# A nanobody against ABC-three component system middle component 1

The surface that the nanobody covered on ABC-three component system middle component 1, a protein from Bacillaceae, was mostly helical, with smaller contributions from a loop and a strand. It mixed hydrophobic side chains with charged and polar ones.

Target sequence: MSNFNRVHNRLIQKNFTTLENEEVEREGFSLYVNETISVFLKQIHTELELENIKFYSNQIRLILLEQGKNIYNSYLIICADKEMDYEKFYMIERNNIVLRKYVVRDENDLNRIPFFR

Starting nanobody sequence: EVQLVESGGGLVQAGGSLRLSCAASGFTGIIYFMTWYRQAPGKEREWVAAIIIDGKTRYADSVKGRFTISRDNSKNTVYLQMNSLKPEDTAVYYCNVDSDDDGYNYVDYWGQGTQVTVSS

A model of the two together, with the target as the first chain:
């Protein structure tokens, strides 16, 4: 099972619904929402895509501003292959620029996400 | 010490133009995200426009086509060109900038505001 599908299934289990948004989809995200939380889900295929993480975060901030949504209730979940370097992912998750971020490489990484516990 | 200084406000007749500036100083990191907000008397502060470091911009629906946000990264300065001004644009305009403290801490900073008054 892909890590994208692992996260998708857990979001659905936690009563998130998908929200259609052309701009979100054009930028390569899938958007999930409940009454209070927005989750942007992105699959990456290379470690080089990690260099764009701050641009992804800022794109999401622009979208949230236009929608009038609270940026502190929003998350970016990045699905990656488990062979990718853990130290880069740890640095990404410690990044406190506005948007909370998690990297999922396997099932165990889901347990670090607050609204999945 | 981090400082944001807005300038360029004033009194203008409807249909006129103003250019606001916000100079940011004292930052040690990269400024990825710069925004303008405004607050009219008796109203909540509302978002006007935002620009990120790669040049992408967004605007509130009420100002699209009339206002243009831009930035000069060499001066850490954001601008708001306001054209075709209307009386409902009357407000105190605030600059907002995020600090990137080595990517680990979010701290936002606000300027003092600059008054824009549009007479009918």
């Amino acid at each position: 099972m892909s890590n994208f599908n692992r996260v998708h299934n857990r979001l659905i289990q936690k009563n998130f619904t998908t929200l259609e948004n052309e701009e979100v989809e054009r930028e390569g995200f899938s958007l999930y929402v409940n009454e209070t939380i927005s989750v942007f889900l992105k699959q990456i295929h290379t470690e080089l895509e990690l260099e764009n993480i701050k641009f992804y975060s800022n794109q999401i901030r622009l979208i949230l501003l236009e929608q009038g949504k609270n940026i502190y209730n929003s998350y970016l979940i990045i699905c990656a292959d488990k062979e990718m370097d853990y130290e880069k992912f740890y640095m990404i998750e410690r990044n406190n620029i506005v948007l909370r971020k998690y990297v999922v490489r396997d099932e165990n990484d889901l347990n670090r996400i607050p609204f999945f516990r | 010490e981090v400082q944001l200084v807005e300038s360029g406000g004033g009194l203008v007749q409807a249909g006129g133009s103003l250019r606001l500036s916000c100079a940011a100083s004292g930052f040690t990191g990269i400024i990825y995200f710069m925004t303008w907000y405004r607050q009219a008397p008796g109203k909540e502060r509302e978002w006007v426009a935002a620009i990120i470091i790669d040049g992408k911009t967004r605007y509130a629906d009420s100002v699209k086509g009339r206002f243009t946000i831009s930035r000069d990264n060499s001066k850490n300065t954001v601008y708001l060109q306001m054209n075709s001004l209307k009386p409902e644009d009357t407000a105190v305009y605030y600059c907002n900038v995020d600090s990137d403290d080595d990517g680990y801490n979010y701290v936002d900073y606000w300027g003092q505001g600059t008054q824009v008054t549009v007479s009918s």

Residues are numbered sequentially along each chain, without an antibody numbering scheme. On the target, one helical stretch presented Phe55, Leu62 and Leu65 among Lys54, Asn58, Gln59, Arg61 and Glu66. Another supplied Met91, Ile92 and Arg94, followed by Asn95, Ile97 and Val98 in a loop and Lys101 in a strand.

Every complex described here was modeled, and every outcome was predicted from those models rather than measured. Each variant was made from the current lead and compared with it. The starting nanobody, which had no reliably defined position on the target, served as the first lead.

## Phe33 to Asp and Ile52 to Asn

Changing Phe33 to Asp in CDR1 and Ile52 to Asn in CDR2 was predicted to be deleterious. Neither the lead nor the variant could be placed with confidence, so no contacts explained the result. Both substitutions replaced hydrophobic groups with polar ones, which are generally more costly to bury.

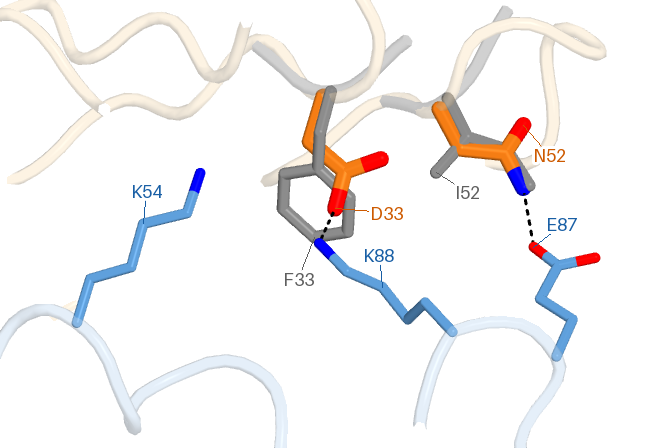
Phe33 to Asp and Ile52 to Asn on superimposed binders, with old side chains in gray, new ones in orange, and target Lys54, Glu87 and Lys88 in blue. These views use one predicted model apiece and draw its polar contacts as dashes; the description keeps to bonds found in a majority of the models.

## Tyr32 to Asn and Phe33 to Gly

With Tyr32 to Asn and Phe33 to Gly, computed binding went down. The pair stripped two adjacent aromatic rings from CDR1 and may have removed useful packing surface, although the binder's position remained too uncertain to tell.

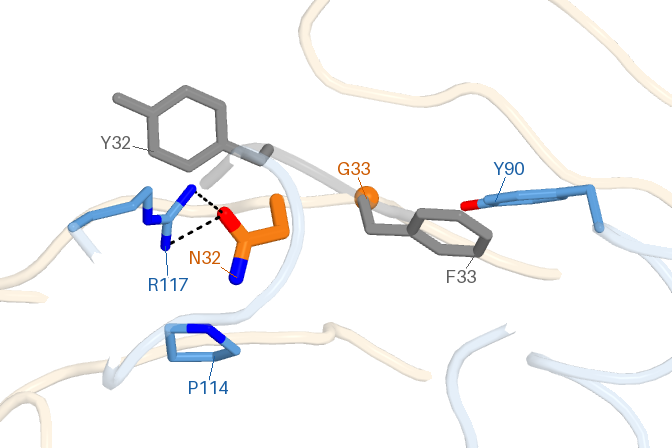
Tyr32 to Asn and Phe33 to Gly on superimposed binders, with target Tyr90, Pro114 and Arg117.

## Phe33 to Tyr and Ile52 to Phe

The predicted effect of Phe33 to Tyr together with Ile52 to Phe was negative. One substitution added a hydroxyl in CDR1, and the other put a larger, flat ring in place of a branched CDR2 side chain. No dependable binding mode emerged to show which mattered.

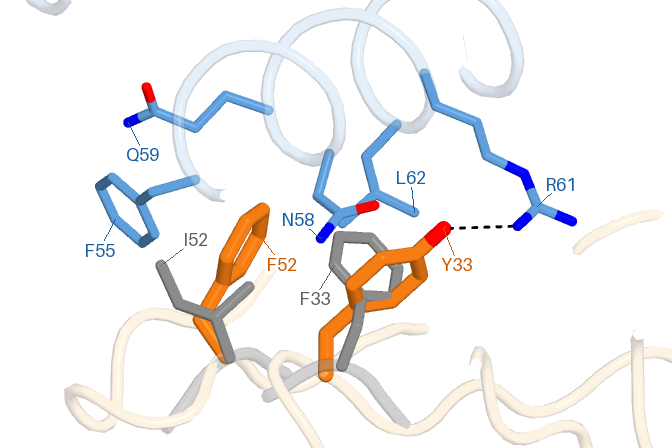
Phe33 to Tyr and Ile52 to Phe on overlaid binders, with target Phe55, Asn58, Gln59, Arg61 and Leu62.

## Asp98 to Trp and Asn105 to Thr

Two CDR3 substitutions, Asp98 to Trp and Asn105 to Thr, were predicted to be harmful. The first exchanged a small acid for a bulky indole, perhaps a poor trade against a site bearing several basic residues. The complex was too poorly defined to test that reading.

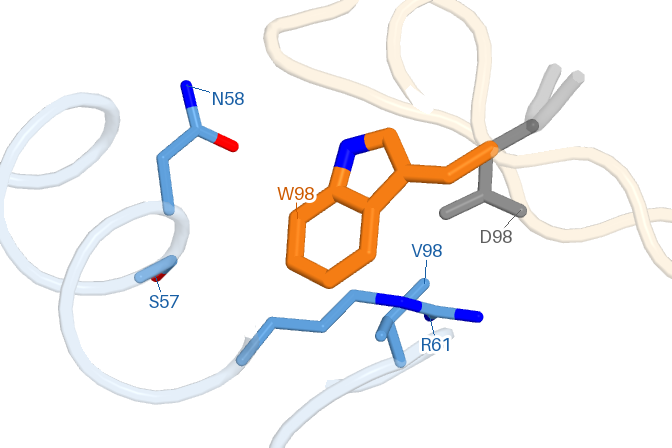
Asp98 to Trp, with target Ser57, Asn58, Arg61 and Val98.

## Ile52 to Val and Arg58 to Phe

Combining Ile52 to Val with Arg58 to Phe lowered computed binding. CDR2 lost a little hydrophobic bulk at one position and traded a flexible cation for a rigid ring at the other. The nanobody still had no settled orientation, leaving the cause open.

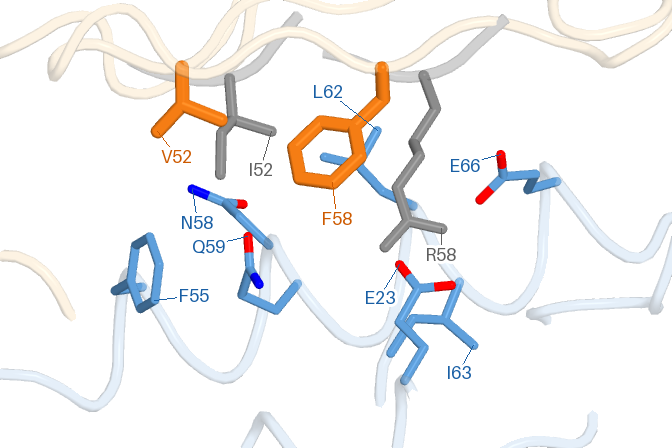
Ile52 to Val and Arg58 to Phe, with target residues including Phe55, Gln59, Leu62 and Glu66.

## Phe33 to Asn and Tyr106 to Arg

The variant carrying Phe33 to Asn and Tyr106 to Arg had a negative predicted effect. CDR1 and CDR3 each gave up an aromatic ring for a strongly hydrated side chain. Lost hydrophobic surface was a possible cause, but there were no trustworthy contacts to support it.

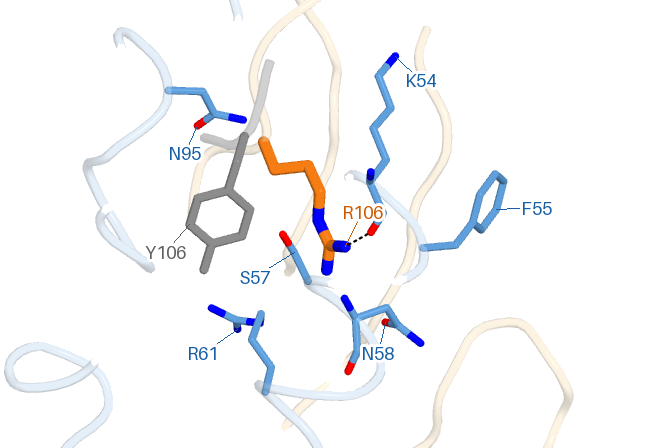
Tyr106 to Arg on superimposed binders, with target residues including Lys54, Asn58, Arg61 and Asn95.

## Tyr32 to Arg and Asp100 to Leu

Computed binding fell when Tyr32 to Arg was paired with Asp100 to Leu. Both made the binder more positive, which might have been unwelcome near the target's lysines and arginines. Without a credible docked structure, this remained conjecture.

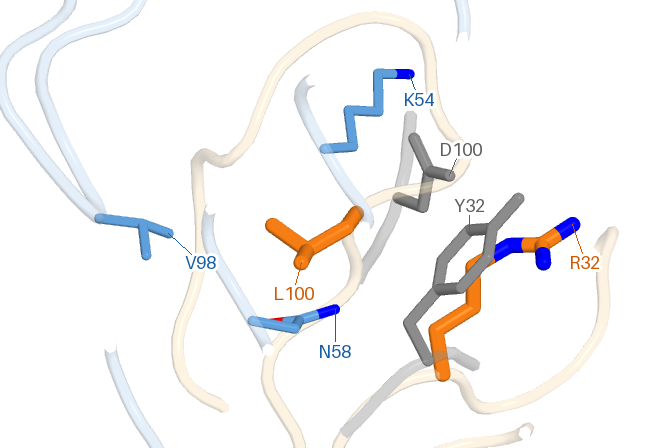
Tyr32 to Arg and Asp100 to Leu on overlaid binders, with target Lys54, Asn58 and Val98.

## Phe33 to Tyr and Asp54 to Tyr

Phe33 to Tyr, this time with Asp54 to Tyr, was predicted to be deleterious. The second substitution replaced a short CDR2 carboxylate with a large neutral ring. The model gave no firm placement, and the two effects could not be separated.

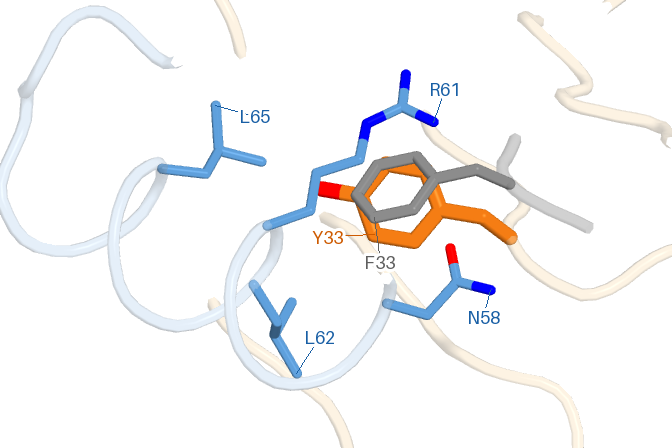
Phe33 to Tyr, with target Asn58, Arg61, Leu62 and Leu65.

## Phe33 to Leu and Asp98 to Thr

For Phe33 to Leu with Asp98 to Thr, the predicted effect was negative. Leucine kept binder position 33 hydrophobic without its ring, while threonine removed a charge from CDR3. The interface was again too uncertain to interpret, and the starting nanobody remained the current lead.

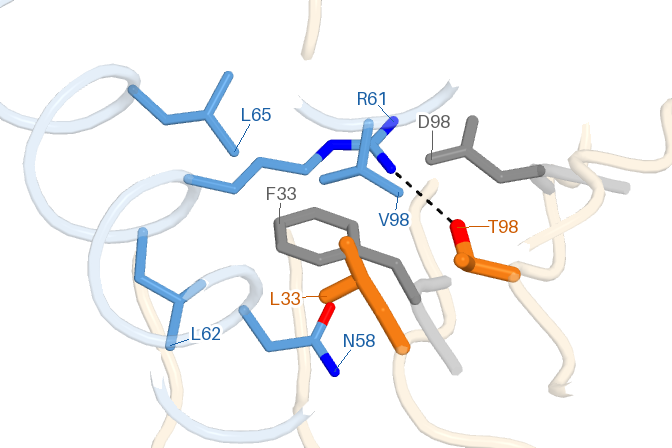
Phe33 to Leu and Asp98 to Thr, with target Asn58, Arg61, Leu62, Leu65 and Val98.

## Arg58 to Ala and Ser99 to Asn

With Arg58 to Ala and Ser99 to Asn, computed binding went up, and the variant became the current lead. The nanobody now adopted a defined position. Its Ala58 rested against target Leu62 and Glu66, whereas its Asn99 made no persistent contact.

A methyl group may have let CDR2 approach the helix more closely than arginine, or the phenylalanine tried earlier, allowed. Neither substitution was tested alone, however, and Asn99 could have contributed by shaping CDR3.

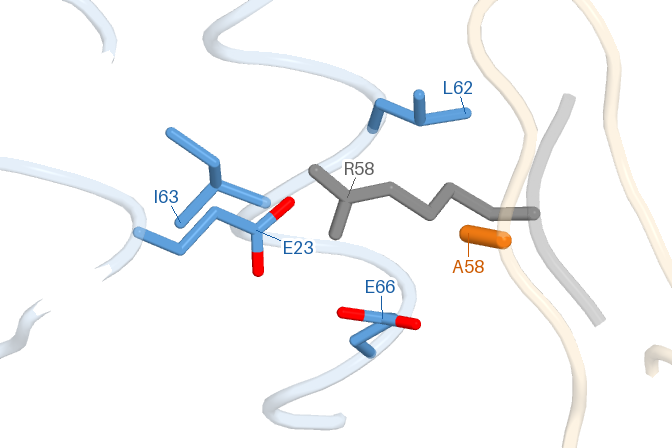
Arg58 to Ala, with target Glu23, Leu62, Ile63 and Glu66.

## Tyr32 to Phe and Tyr104 to Arg

The pairing of Tyr32 to Phe and Tyr104 to Arg was predicted to be neutral and was not kept. Binder Tyr32 had lain against target Lys54 and Phe55, and phenylalanine retained only the Lys54 contact. Binder Tyr104 had grazed target Arg94, while arginine found no steady partner. The lost contacts apparently contributed little in this lead.

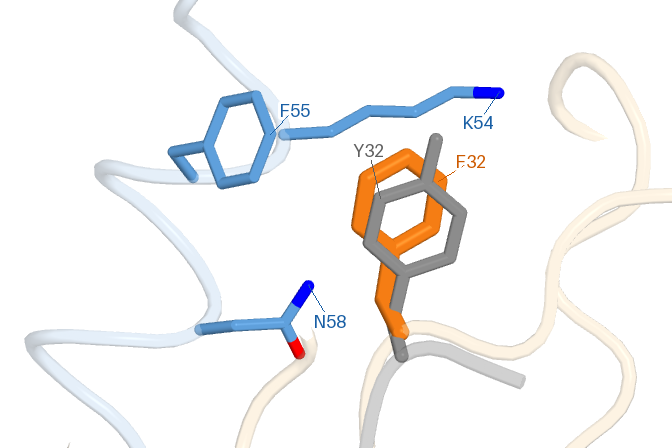
Tyr32 to Phe, with target Lys54, Phe55 and Asn58.

## Thr57 to Val and Tyr106 to Leu

Thr57 to Val and Tyr106 to Leu left computed binding about level, so the lead stood. At binder position 57, valine only brushed target Leu62, as the similarly shaped threonine had. Binder Tyr106 had covered target Ile97 and Val98, and the smaller leucine reached just Ile97. Partial coverage of this hydrophobic patch seemed sufficient.

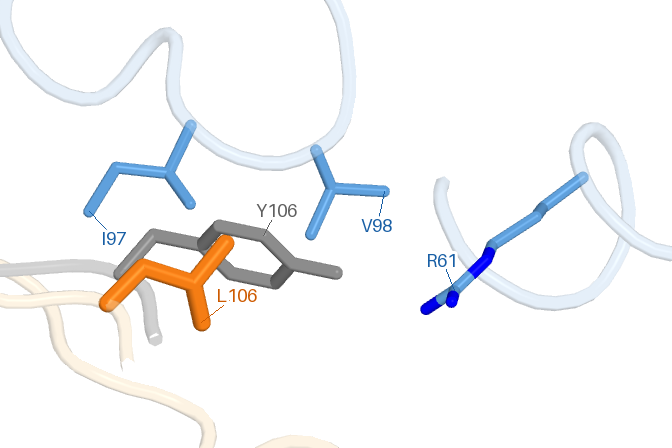
Tyr106 to Leu, with target Arg61, Ile97 and Val98.

## Ala58 to Tyr and Tyr106 to Phe

Together, Ala58 to Tyr and Tyr106 to Phe were predicted to be strongly deleterious, and the variant was dropped. In the lead, Ala58 had met target Leu62 and Glu66, and Tyr106 had met target Ile97 and Val98. The variant could no longer be placed reliably. Crowding by a large ring where a methyl group had fitted was plausible, though this pair alone could not establish it.

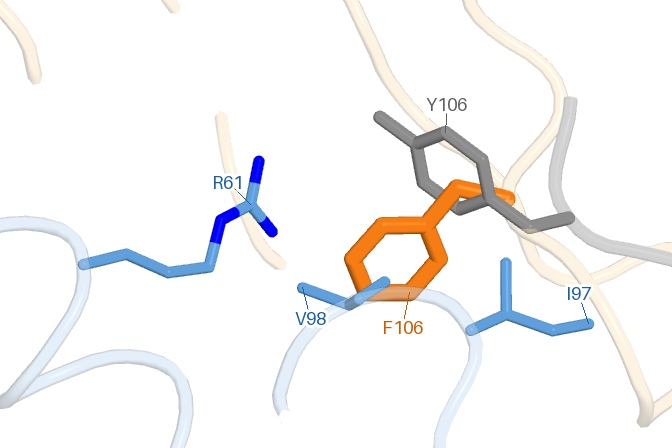
Tyr106 to Phe on superimposed binders, with target Arg61, Ile97 and Val98.

## Tyr104 to Phe and Tyr106 to Phe

Removing two CDR3 hydroxyls, through Tyr104 to Phe and Tyr106 to Phe, was predicted to be harmless but did not displace the lead. Binder position 104 exchanged a glancing contact with target Arg94 for packing against target Met91. Binder Phe106 preserved the contacts with target Ile97 and Val98, whose aliphatic side chains have no use for a hydroxyl. That tolerance pointed to Tyr58 as the likelier source of the preceding variant's large loss.

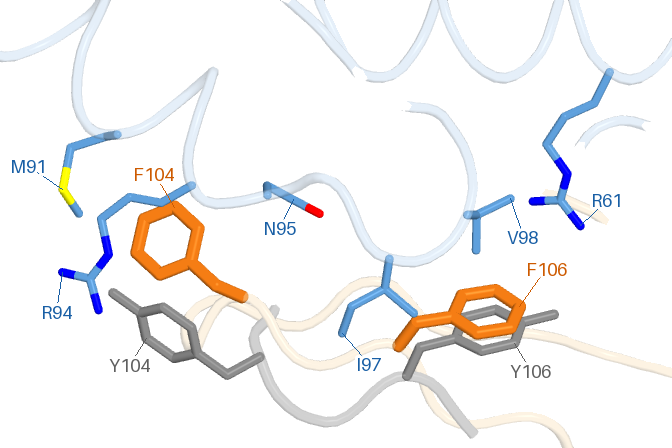
Tyr104 to Phe and Tyr106 to Phe, with target residues including Met91, Arg94, Ile97 and Val98.

## Tyr32 to Gly and Phe33 to Tyr

The predicted effect of Tyr32 to Gly with Phe33 to Tyr was positive, and both were carried forward. Where binder Tyr32 had packed against target Lys54 and Phe55, glycine made only light contact with target Asn58. The binder's ring at position 33 stayed on target Asn58, Arg61 and Leu62 but lost Leu65.

Reduced packing did not readily explain a gain. Glycine may have allowed CDR1 a more comfortable backbone conformation. Because Phe33 to Tyr had also appeared in two unfavorable variants, any value it had probably depended on the surrounding sequence.

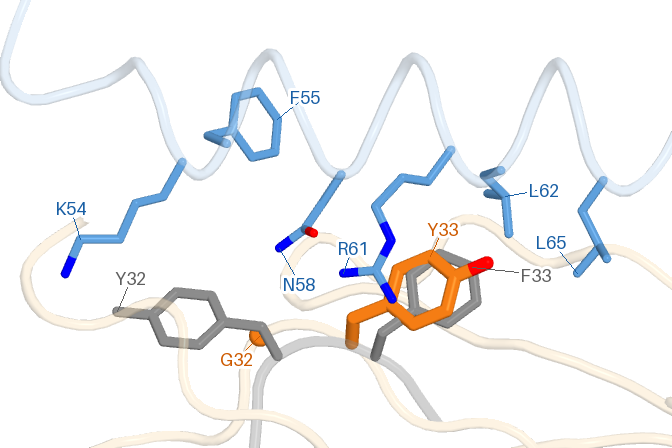
Tyr32 to Gly and Phe33 to Tyr, with target Lys54, Phe55, Asn58, Arg61, Leu62 and Leu65.

## Gly29 to Phe and Ile53 to Thr

Gly29 to Phe and Ile53 to Thr sent computed binding sharply down, and the lead was retained. Binder Gly29 had made no lasting contact, but binder Ile53 had packed against target Phe55. The variant lacked a well-defined binding mode. A smaller, more polar threonine would be expected to cover a phenyl ring poorly, although a contribution from position 29 could not be excluded.

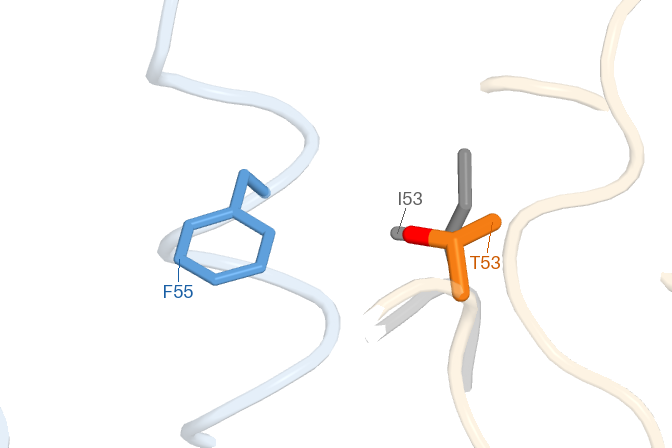
Ile53 to Thr, with target Phe55.

## Gly29 to Phe and Gly103 to Asn

Gly29 to Phe and Gly103 to Asn were predicted to be beneficial, giving a new lead. Binder Phe29, like the glycine before it, had no stable contact with the target. Binder Gly103 had skimmed target Asn95, whereas Asn103 formed a backbone hydrogen bond with target Arg94.

Elsewhere in CDR3, Asp98 gained a backbone hydrogen bond with target Arg61, and Asn99 and Asp100 gained hydrogen bonds to target Asn58 and Asn95, respectively. Replacing a flexible glycine may have organized the whole loop, though the substitutions were not separated. The tolerance of Phe29 here also suggested that Thr53 had caused the preceding loss.

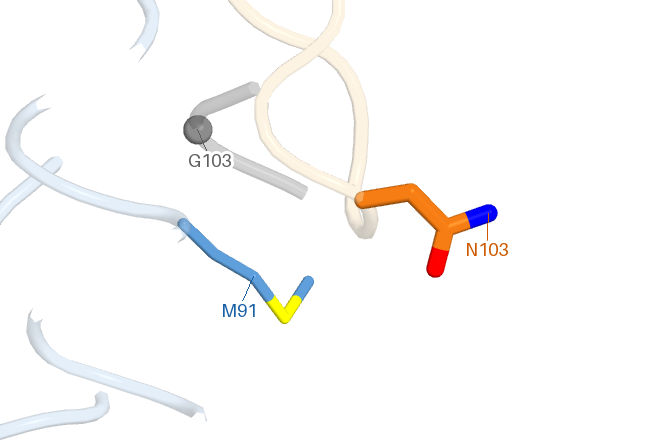
Gly103 to Asn on overlaid binders, with target Met91.

## The resulting nanobody

The best design carried Gly29 to Phe, Tyr32 to Gly, Phe33 to Tyr, Arg58 to Ala, Ser99 to Asn and Gly103 to Asn. Its computed binding was far better than that of the starting nanobody, and its interface was modeled with moderate confidence.

Final nanobody sequence: EVQLVESGGGLVQAGGSLRLSCAASGFTFIIGYMTWYRQAPGKEREWVAAIIIDGKTAYADSVKGRFTISRDNSKNTVYLQMNSLKPEDTAVYYCNVDNDDDNYNYVDYWGQGTQVTVSS

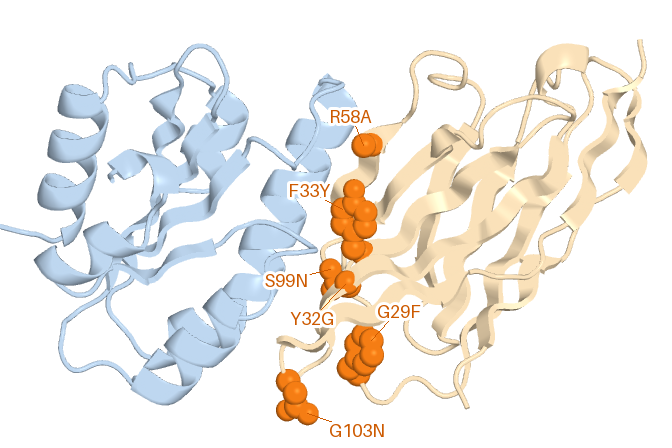
The whole final complex, with the target in pale blue, the binder in pale orange and side chains that differ from the start as orange spheres.

## What the predictions favored on this target

Along the target helix from Phe55 to Leu65, the predictions favored hydrophobic side chains of well-matched size. Binder Tyr33 and Ile52 both lay against target Asn58 and Leu62, binder Ile53 and Asp54 met target Phe55, and framework Trp47 covered target Leu65. Small residues accompanied them: binder Ala58 fitted against target Leu62 and Glu66, and binder Gly32 made a backbone hydrogen bond to target Asn58.

The charged parts of the site were met by opposite charges. In CDR3, Asp98, Asp100 and Asp102 formed salt bridges with target Arg61, Lys101 and Lys54, respectively, while the binder's Asn99 and Asn103 added hydrogen bonds. Binder Lys56 and Lys64 paired with target Glu27 and Glu66, although neither lysine was varied. Binder Tyr104 packed against target Lys54, Met91 and Ile92, and binder Tyr106 against target Ile97 and Val98. In an earlier lead, phenylalanine had been tolerated at both positions and leucine at 106.

The predictions argued most strongly against a bulky side chain at binder position 58 and a small polar one at 53. More tentatively, they discouraged removing the ring at 33, the isoleucine at 52 or the acids at 98 and 100. All of these preferences were inferred from paired substitutions, and the tentative ones came from variants whose position on the target was uncertain.